Antibody variants against a fatty-acyl-CoA synthase

Our target was a fatty-acyl-CoA synthase from the Terrabacteria group, or possibly one domain of it: MIITGGENVYSPEVERVLAEHPDVADVAVIGVPDDRWGESVKAVVQPVDGHSLDPDDLVAYARRRLAGYKVPRSIDVVAEMPRNATGKILKKVLRHPYWPDRAI

We started from this antibody Fv, with its heavy (H:) and light (L:) chains each numbered sequentially: VH: QVQLVQSGAEVKKPGASVKVSCKASGYTFLNHGIHWVRQAPGQGLEWMGRIIPNKGETKYAPRLQDRVTMTRDTSTSTVYMELSSLRSEDTAVYYCARLSYVPAPEHYWGQGTTVTVSS VL: DVVMTQSPLSLPVTLGQPASISCKSSQSLQEDRFWTFLNWFQQRPGQSPRRLIYEAFLRASGVPDRFSGSGSGTDFTLKISRVEAEDVGVYYCMQYLEYPYTFGQGTRLEIK

Predicted complex (target, then binder):
Amino acid sequence: MIITGGENVYSPEVERVLAEHPDVADVAVIGVPDDRWGESVKAVVQPVDGHSLDPDDLVAYARRRLAGYKVPRSIDVVAEMPRNATGKILKKVLRHPYWPDRAI
Amino acid sequence: QVQLVQSGAEVKKPGASVKVSCKASGYTFLNHGIHWVRQAPGQGLEWMGRIIPNKGETKYAPRLQDRVTMTRDTSTSTVYMELSSLRSEDTAVYYCARLSYVPAPEHYWGQGTTVTVSS
Amino acid sequence: DVVMTQSPLSLPVTLGQPASISCKSSQSLQEDRFWTFLNWFQQRPGQSPRRLIYEAFLRASGVPDRFSGSGSGTDFTLKISRVEAEDVGVYYCMQYLEYPYTFGQGTRLEIK
Repeated sequence: MIITGGENVYSPEVERVLAEHPDVADVAVIGVPDDRWGESVKAVVQPVDGHSLDPDDLVAYARRRLAGYKVPRSIDVVAEMPRNATGKILKKVLRHPYWPDRAI
Repeated sequence: QVQLVQSGAEVKKPGASVKVSCKASGYTFLNHGIHWVRQAPGQGLEWMGRIIPNKGETKYAPRLQDRVTMTRDTSTSTVYMELSSLRSEDTAVYYCARLSYVPAPEHYWGQGTTVTVSS
Repeated sequence: DVVMTQSPLSLPVTLGQPASISCKSSQSLQEDRFWTFLNWFQQRPGQSPRRLIYEAFLRASGVPDRFSGSGSGTDFTLKISRVEAEDVGVYYCMQYLEYPYTFGQGTRLEIK
């Protein structure tokens, strides 16, 4: 659950919408710190191999399908998603650069 | 740190072409679009287009689409803007920039490349 | 194309006094309270442009708090609460709602 601007965002809902984009192979949606919104929605996306993925075009896609507060405010495009040995995406690894002081 | 470093100044005659390079460093080149913006002497800014380095996908301003070509070389992290059939009105400083639709990441601009078209 | 119109085009200001720059768009840049597709840029003499304000209201990193943005729909304003000598330059609004991205004509701020 991500809380942005006082609104609750269910990350699987956002992930399902973004995963339908024809250039998205895989996606993970996380909350990151934001001075204005408390948290903001970030999508980490892996493009379909050989496809072009402009983060701005992906945000525009999401805007047509999601309420404004659910739309990612940042996109990270990655070559490979971090996974454990069973193939599960490691959201903890994705979050860590943005929340380093909360771990200690 | 992010840097966009452009090729040097060019002087061209009307009817020629110019190709300006923009070398990126300090970030993952394939993940961000590079935009081109020009500024004629004493005038405002004009968006020319952008390229997404991953697959080379482009969008051009309709005014320029018949004369502008943007390409990239992923092995050198360099984008190119070529403008053909030059006219005196194309005399400008040409900037490459990493612009963002979303609030983050930060914007970064190249130093600018002066192109002078004179007979 | 979305047309962006700035006024005034020339703005002489006494040091320490406020300045205000208007930008109007030919269509709304705002769909809800969460998204407004307007940037303000500053271009100091001899330099590349620099983003000052994004989403019409939010200061970019490293931008002093004397700069603020306001507005809604099609009407937007950049304010400088107390002009300093380093503020000399040309200010541009830009819409990024749709391609082609378009700029206002620019407002030249000068110290008189």

Every structure and outcome came from computing and comparing models of the complex, and none was measured.

The first variant, L:F37S, was predicted to bind more loosely than the starting design. The phenylalanine, in CDR-L1, had rested against target R63, and with serine the antibody could not be placed reliably. Serine was probably too small to support the long arginine side chain.

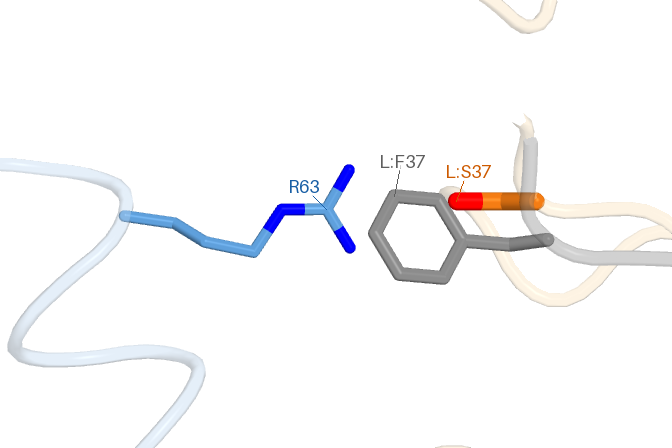
Here is L:F37S beside target R63, with the old side chain in gray, the new one in orange and the target in blue. Only one of the repeated predictions is pictured each time, with dashes for its possible hydrogen bonds; the text follows the consensus of the predictions, so the two can differ.

The predicted consequence of L:F37Y was preserved binding. Tyrosine kept the packing against target R63 and added a hydrogen bond to it. Taken with the serine result, this suggested that the ring mattered more than the hydroxyl. The phenylalanine stayed.

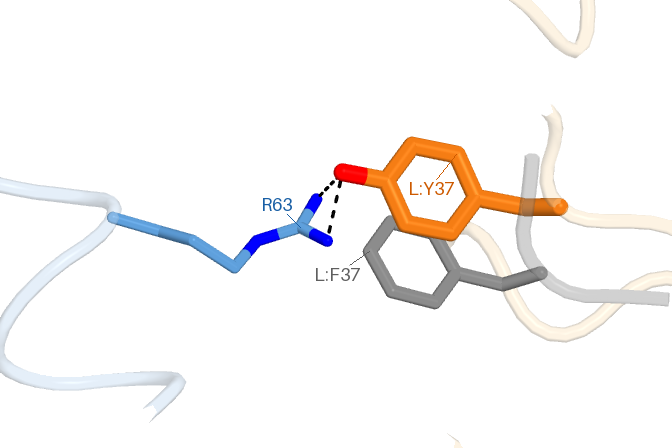
L:F37Y is shown with target R63.

Swapped into the starting design, L:W35T impaired modelled binding. This CDR-L1 tryptophan had covered target V59, G68, V71, P72 and R73 and hydrogen-bonded to the backbone of G68. Threonine gave no trustworthy complex, presumably because it could not span that broad, largely nonpolar patch.

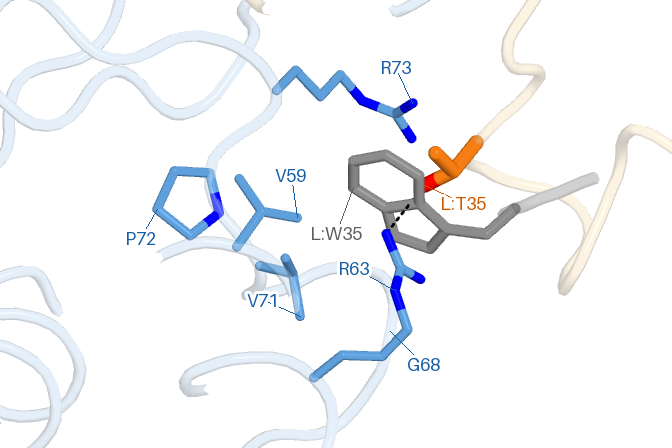
L:W35T is shown among target V59, R63, G68, V71, P72 and R73.

Variant H:Y101R+L:E31Y was computed to be a looser binder than the start. The CDR-H3 tyrosine had lain along target D56, V59 and R63, and the CDR-L1 glutamate had formed a salt bridge with R63. The new arrangement was uncertain. Adding a positive charge and removing a negative one near an arginine could both have hurt, but the effects were not separated.

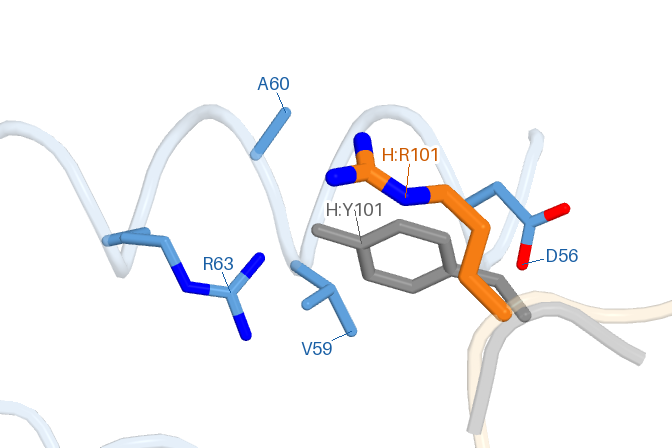
H:Y101R appears with target D56, V59, A60 and R63.

The modelled consequence of H:K55N+L:F34L was weakened binding, so the start remained our best design. The CDR-H2 lysine had touched target G50, H51 and S52, while the CDR-L1 phenylalanine had packed against target W37, G68 and Y69. No dependable structure emerged, and neither substitution could be blamed alone.

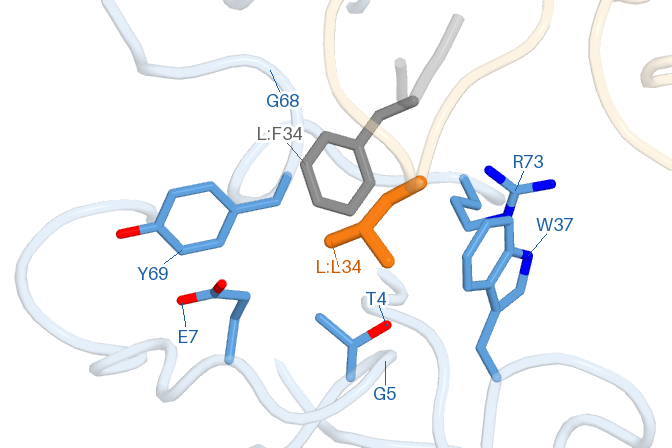
L:F34L appears with target residues including E7, W37, G68, Y69 and R73.

Introduced into the starting design, H:K55N+H:Y101T boosted predicted binding, and both were carried forward. H:N55 gave up the lysine's contacts, and H:I52 left target D54. H:T101 lost the tyrosine's packing and its hydrogen bond to target R63, but kept a backbone hydrogen bond to target D56 and added one from its side chain. A short hydroxyl group may have suited that helical aspartate, though the credit belonged to the pair.

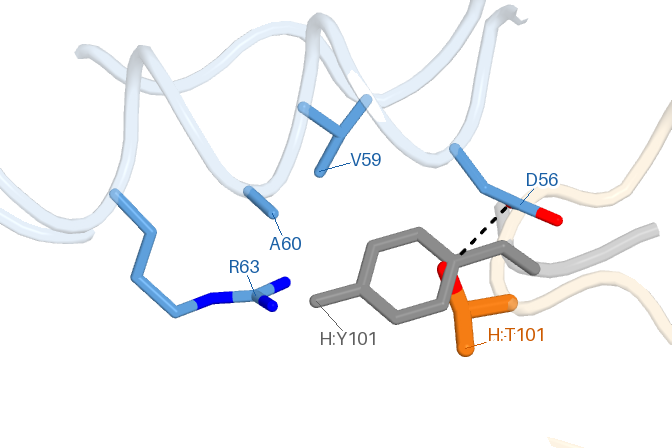
H:Y101T is drawn with target D56, V59, A60 and R63.

Variant L:L58D was predicted to bind more tightly than the best design so far, and it was kept. The CDR-L2 leucine had touched target R36 at the start, but by now had no stable partner. Aspartate formed a salt bridge with that loop arginine, which plausibly explained the gain.

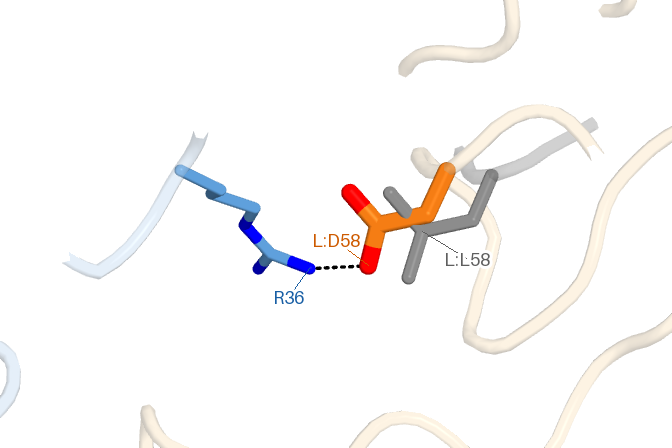
L:L58D is drawn with target R36.

The computed consequence of H:N31D was essentially unchanged binding, so asparagine stayed. Both residues at this CDR-H1 position hydrogen-bonded to the backbone of target L53. Aspartate lost the packing against that leucine, and its charge found no salt bridge.

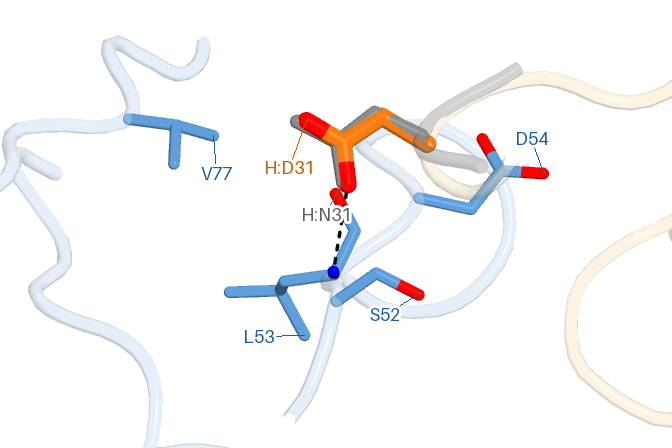
H:N31D is shown with target S52, L53, D54 and V77.

Swapped into the best design so far, H:I52K greatly boosted predicted binding and was carried forward. The CDR-H2 isoleucine no longer had a consistent contact, whereas lysine formed a salt bridge with target D57. A long, positive side chain seemed well matched to this acidic stretch of helix. Elsewhere, H:V102 gained packing against target S74, and L:D58 against target R36.

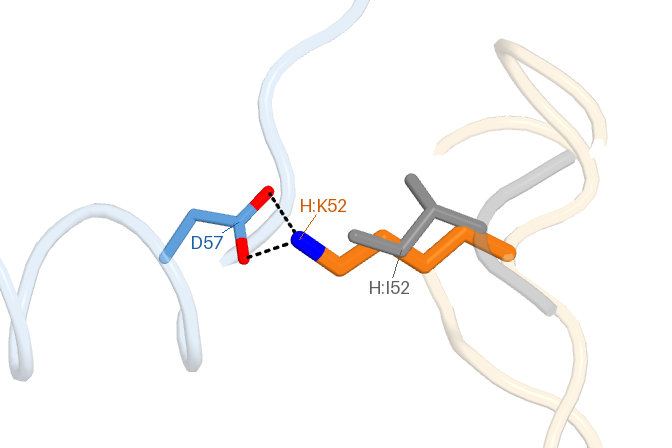
H:I52K is shown with target D57.

Variant H:S100R+L:F34D was modelled as a looser binder and was dropped. In CDR-H3, arginine replaced a hydrogen bond to target D56 with salt bridges to D54 and D56, but H:V102 lost packing against target D56 and S74. Aspartate at L:34 kept touching target Y69 but lost E7 and W37, and L:D58 now sat near the like charge of the target's own D34. Together, these costs may have outweighed the new salt bridges.

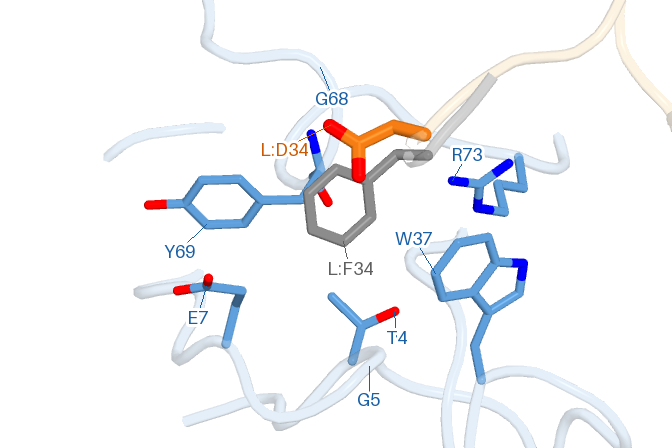
L:F34D appears with target residues including E7, W37, G68, Y69 and R73.

The predicted consequence of H:N55R was preserved binding, and it was not adopted. The asparagine had no lasting contact, and arginine only grazed target D23, apparently too lightly for the opposite charges to matter.

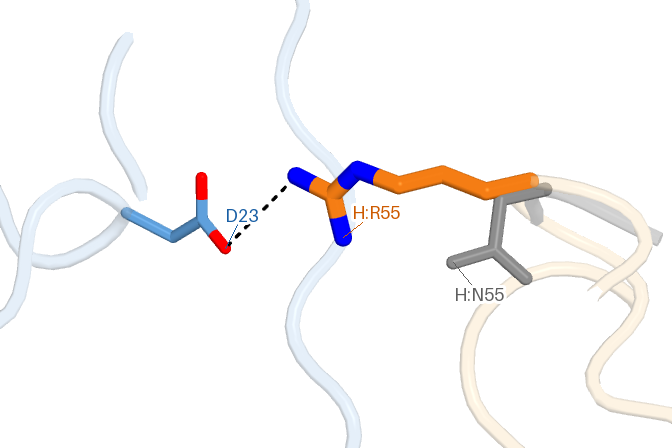
H:N55R appears with target D23.

Placed in the best design so far, H:S100T+H:V102I did not appreciably alter modelled binding, and neither was kept. Threonine retained the serine's hydrogen bond to target D56. Valine had touched target P55, D56, V59 and S74, whereas isoleucine touched only V59. The contacts did not explain why that loss was tolerated.

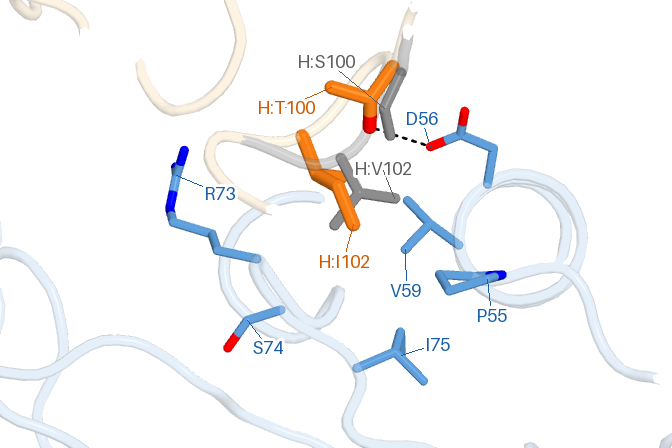
H:S100T+H:V102I is drawn with target P55, D56, V59, R73, S74 and I75.

Variant L:D32N was predicted to be on par with the best design so far, so aspartate remained. Either residue at this CDR-L1 position merely brushed target G68, which suggested that the charge contributed little.

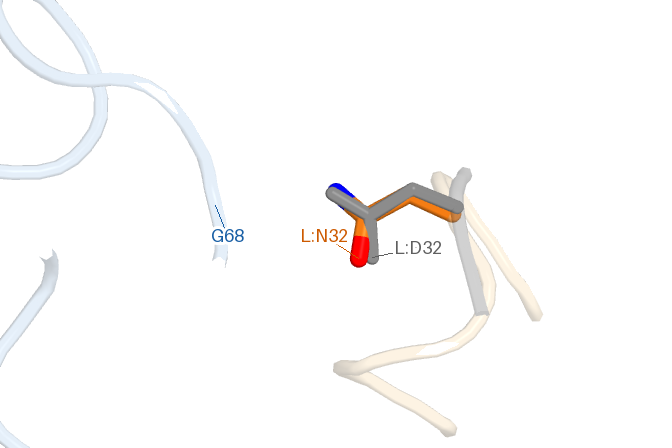
L:D32N is drawn with target G68.

The expected consequence of L:F57S was much the same binding, and phenylalanine was retained. In CDR-L2, serine traded packing against target R36 for a hydrogen bond. L:E55 also gained a backbone hydrogen bond to that arginine, while L:D58 lost its packing there. The polar contacts may have made up for the missing ring.

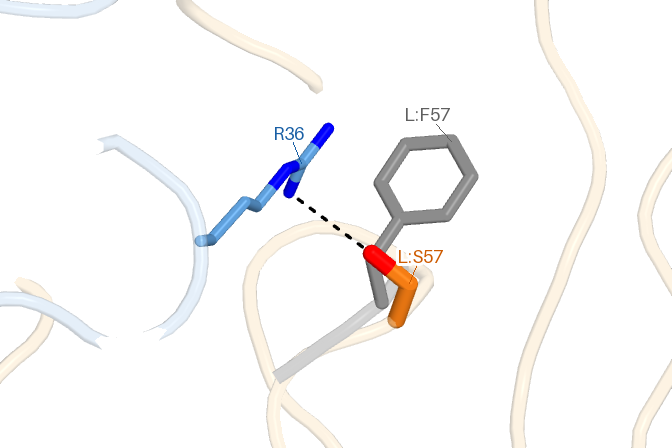
L:F57S is shown with target R36.

Swapped into the best design so far, H:V102N left computed binding about the same and was set aside. Asparagine kept the backbone hydrogen bond to target D56 but none of the valine's packing. As with isoleucine, that packing appeared dispensable.

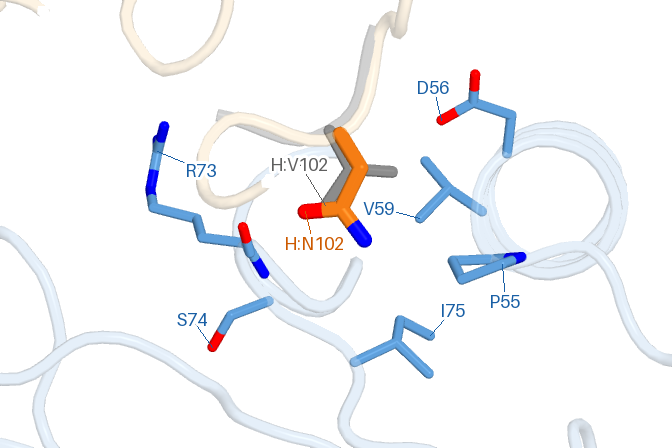
H:V102N is shown among target P55, D56, V59, R73, S74 and I75.

Variant H:A104G was modelled as level with the best design so far, so alanine stayed. Without this CDR-H3 methyl group, both H:104 and H:V102 lost touch with target S74. That strand contact seemed to carry little weight.

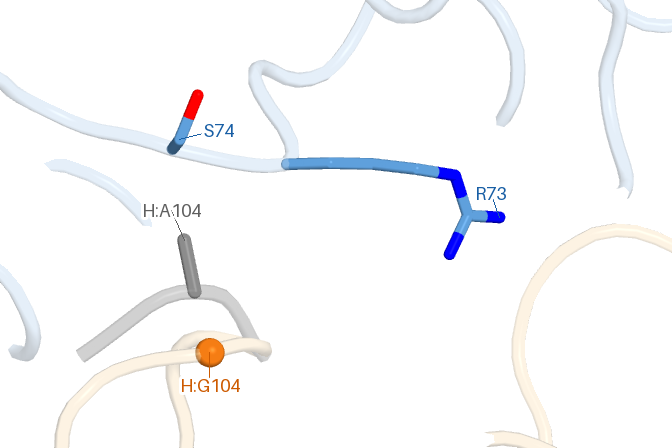
H:A104G appears with target R73 and S74.

The predicted consequence of L:D32Y+L:F34E was weakened binding, and the pair was discarded. Tyrosine lost the faint contact with target G68. Glutamate kept contact with target Y69 and the backbone hydrogen bond to target R73, but lost E7 and W37, while L:R33 lost its bond to the backbone of target G5. An acid probably suited this aromatic patch poorly, although L:F34 was never changed alone.

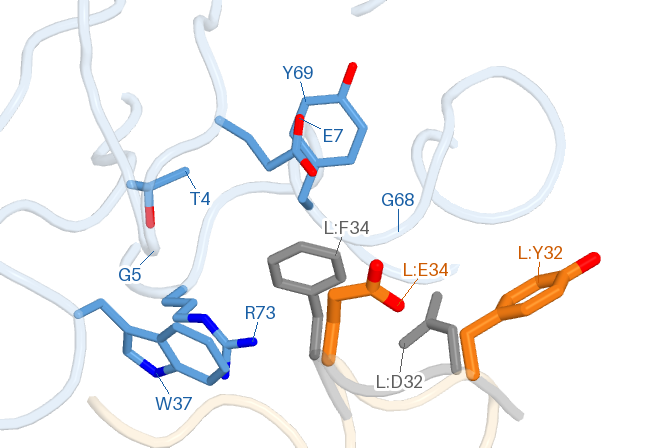
L:D32Y+L:F34E appears with target residues including G5, E7, W37, G68, Y69 and R73.

Introduced into the best design so far, H:P105I boosted predicted binding and was kept. The CDR-H3 proline had made no persistent contact, whereas isoleucine packed against target P55. H:A104 gained a backbone-to-backbone hydrogen bond with target R73, although H:V102 lost its bond to target D56 and its packing against S74. Both the added nonpolar contact and a backbone freed from proline may have helped.

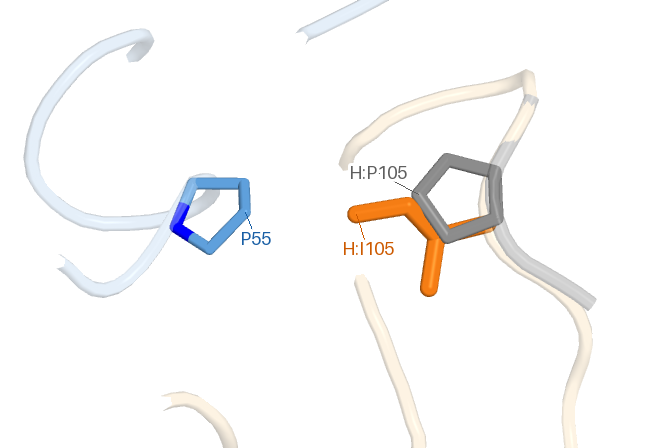
H:P105I is drawn with target P55.

The best design overall carried H:I52K+H:K55N+H:Y101T+H:P105I+L:L58D. It had a confidently modelled interface and was predicted to bind far better than the start. This was its sequence: VH: QVQLVQSGAEVKKPGASVKVSCKASGYTFLNHGIHWVRQAPGQGLEWMGRIKPNNGETKYAPRLQDRVTMTRDTSTSTVYMELSSLRSEDTAVYYCARLSTVPAIEHYWGQGTTVTVSS VL: DVVMTQSPLSLPVTLGQPASISCKSSQSLQEDRFWTFLNWFQQRPGQSPRRLIYEAFDRASGVPDRFSGSGSGTDFTLKISRVEAEDVGVYYCMQYLEYPYTFGQGTRLEIK

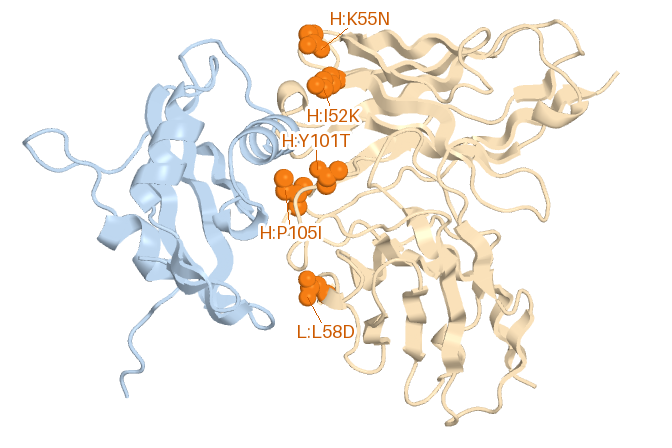
The whole final complex is shown with the target in pale blue, the binder in pale orange and the side chains that differ from the start as orange spheres.

So what did this target want from a binder? Around its acidic helix, the predictions favored a lysine at H:52 facing target D57 and a nonpolar side chain at H:105 against target P55. Small hydroxyl residues at H:100 and H:101 suited target D56, although H:T101 was judged only alongside H:N55. On the light chain, the predictions favored an acid at L:58 for target R36, together with aromatic rings in CDR-L1: tryptophan at L:35 against target G68 and V71 to R73, phenylalanine or tyrosine at L:37 against target R63, and probably phenylalanine at L:34 against target W37 and Y69.

The predictions argued against shrinking L:W35 or L:F37 to small polar residues. Less certainly, because the evidence came from paired substitutions, they also disfavored replacing L:F34 or L:E31, or putting arginine at H:100 or H:101. They were largely indifferent to the single substitutions tried at H:31, H:55, H:102, H:104, L:32 and L:57.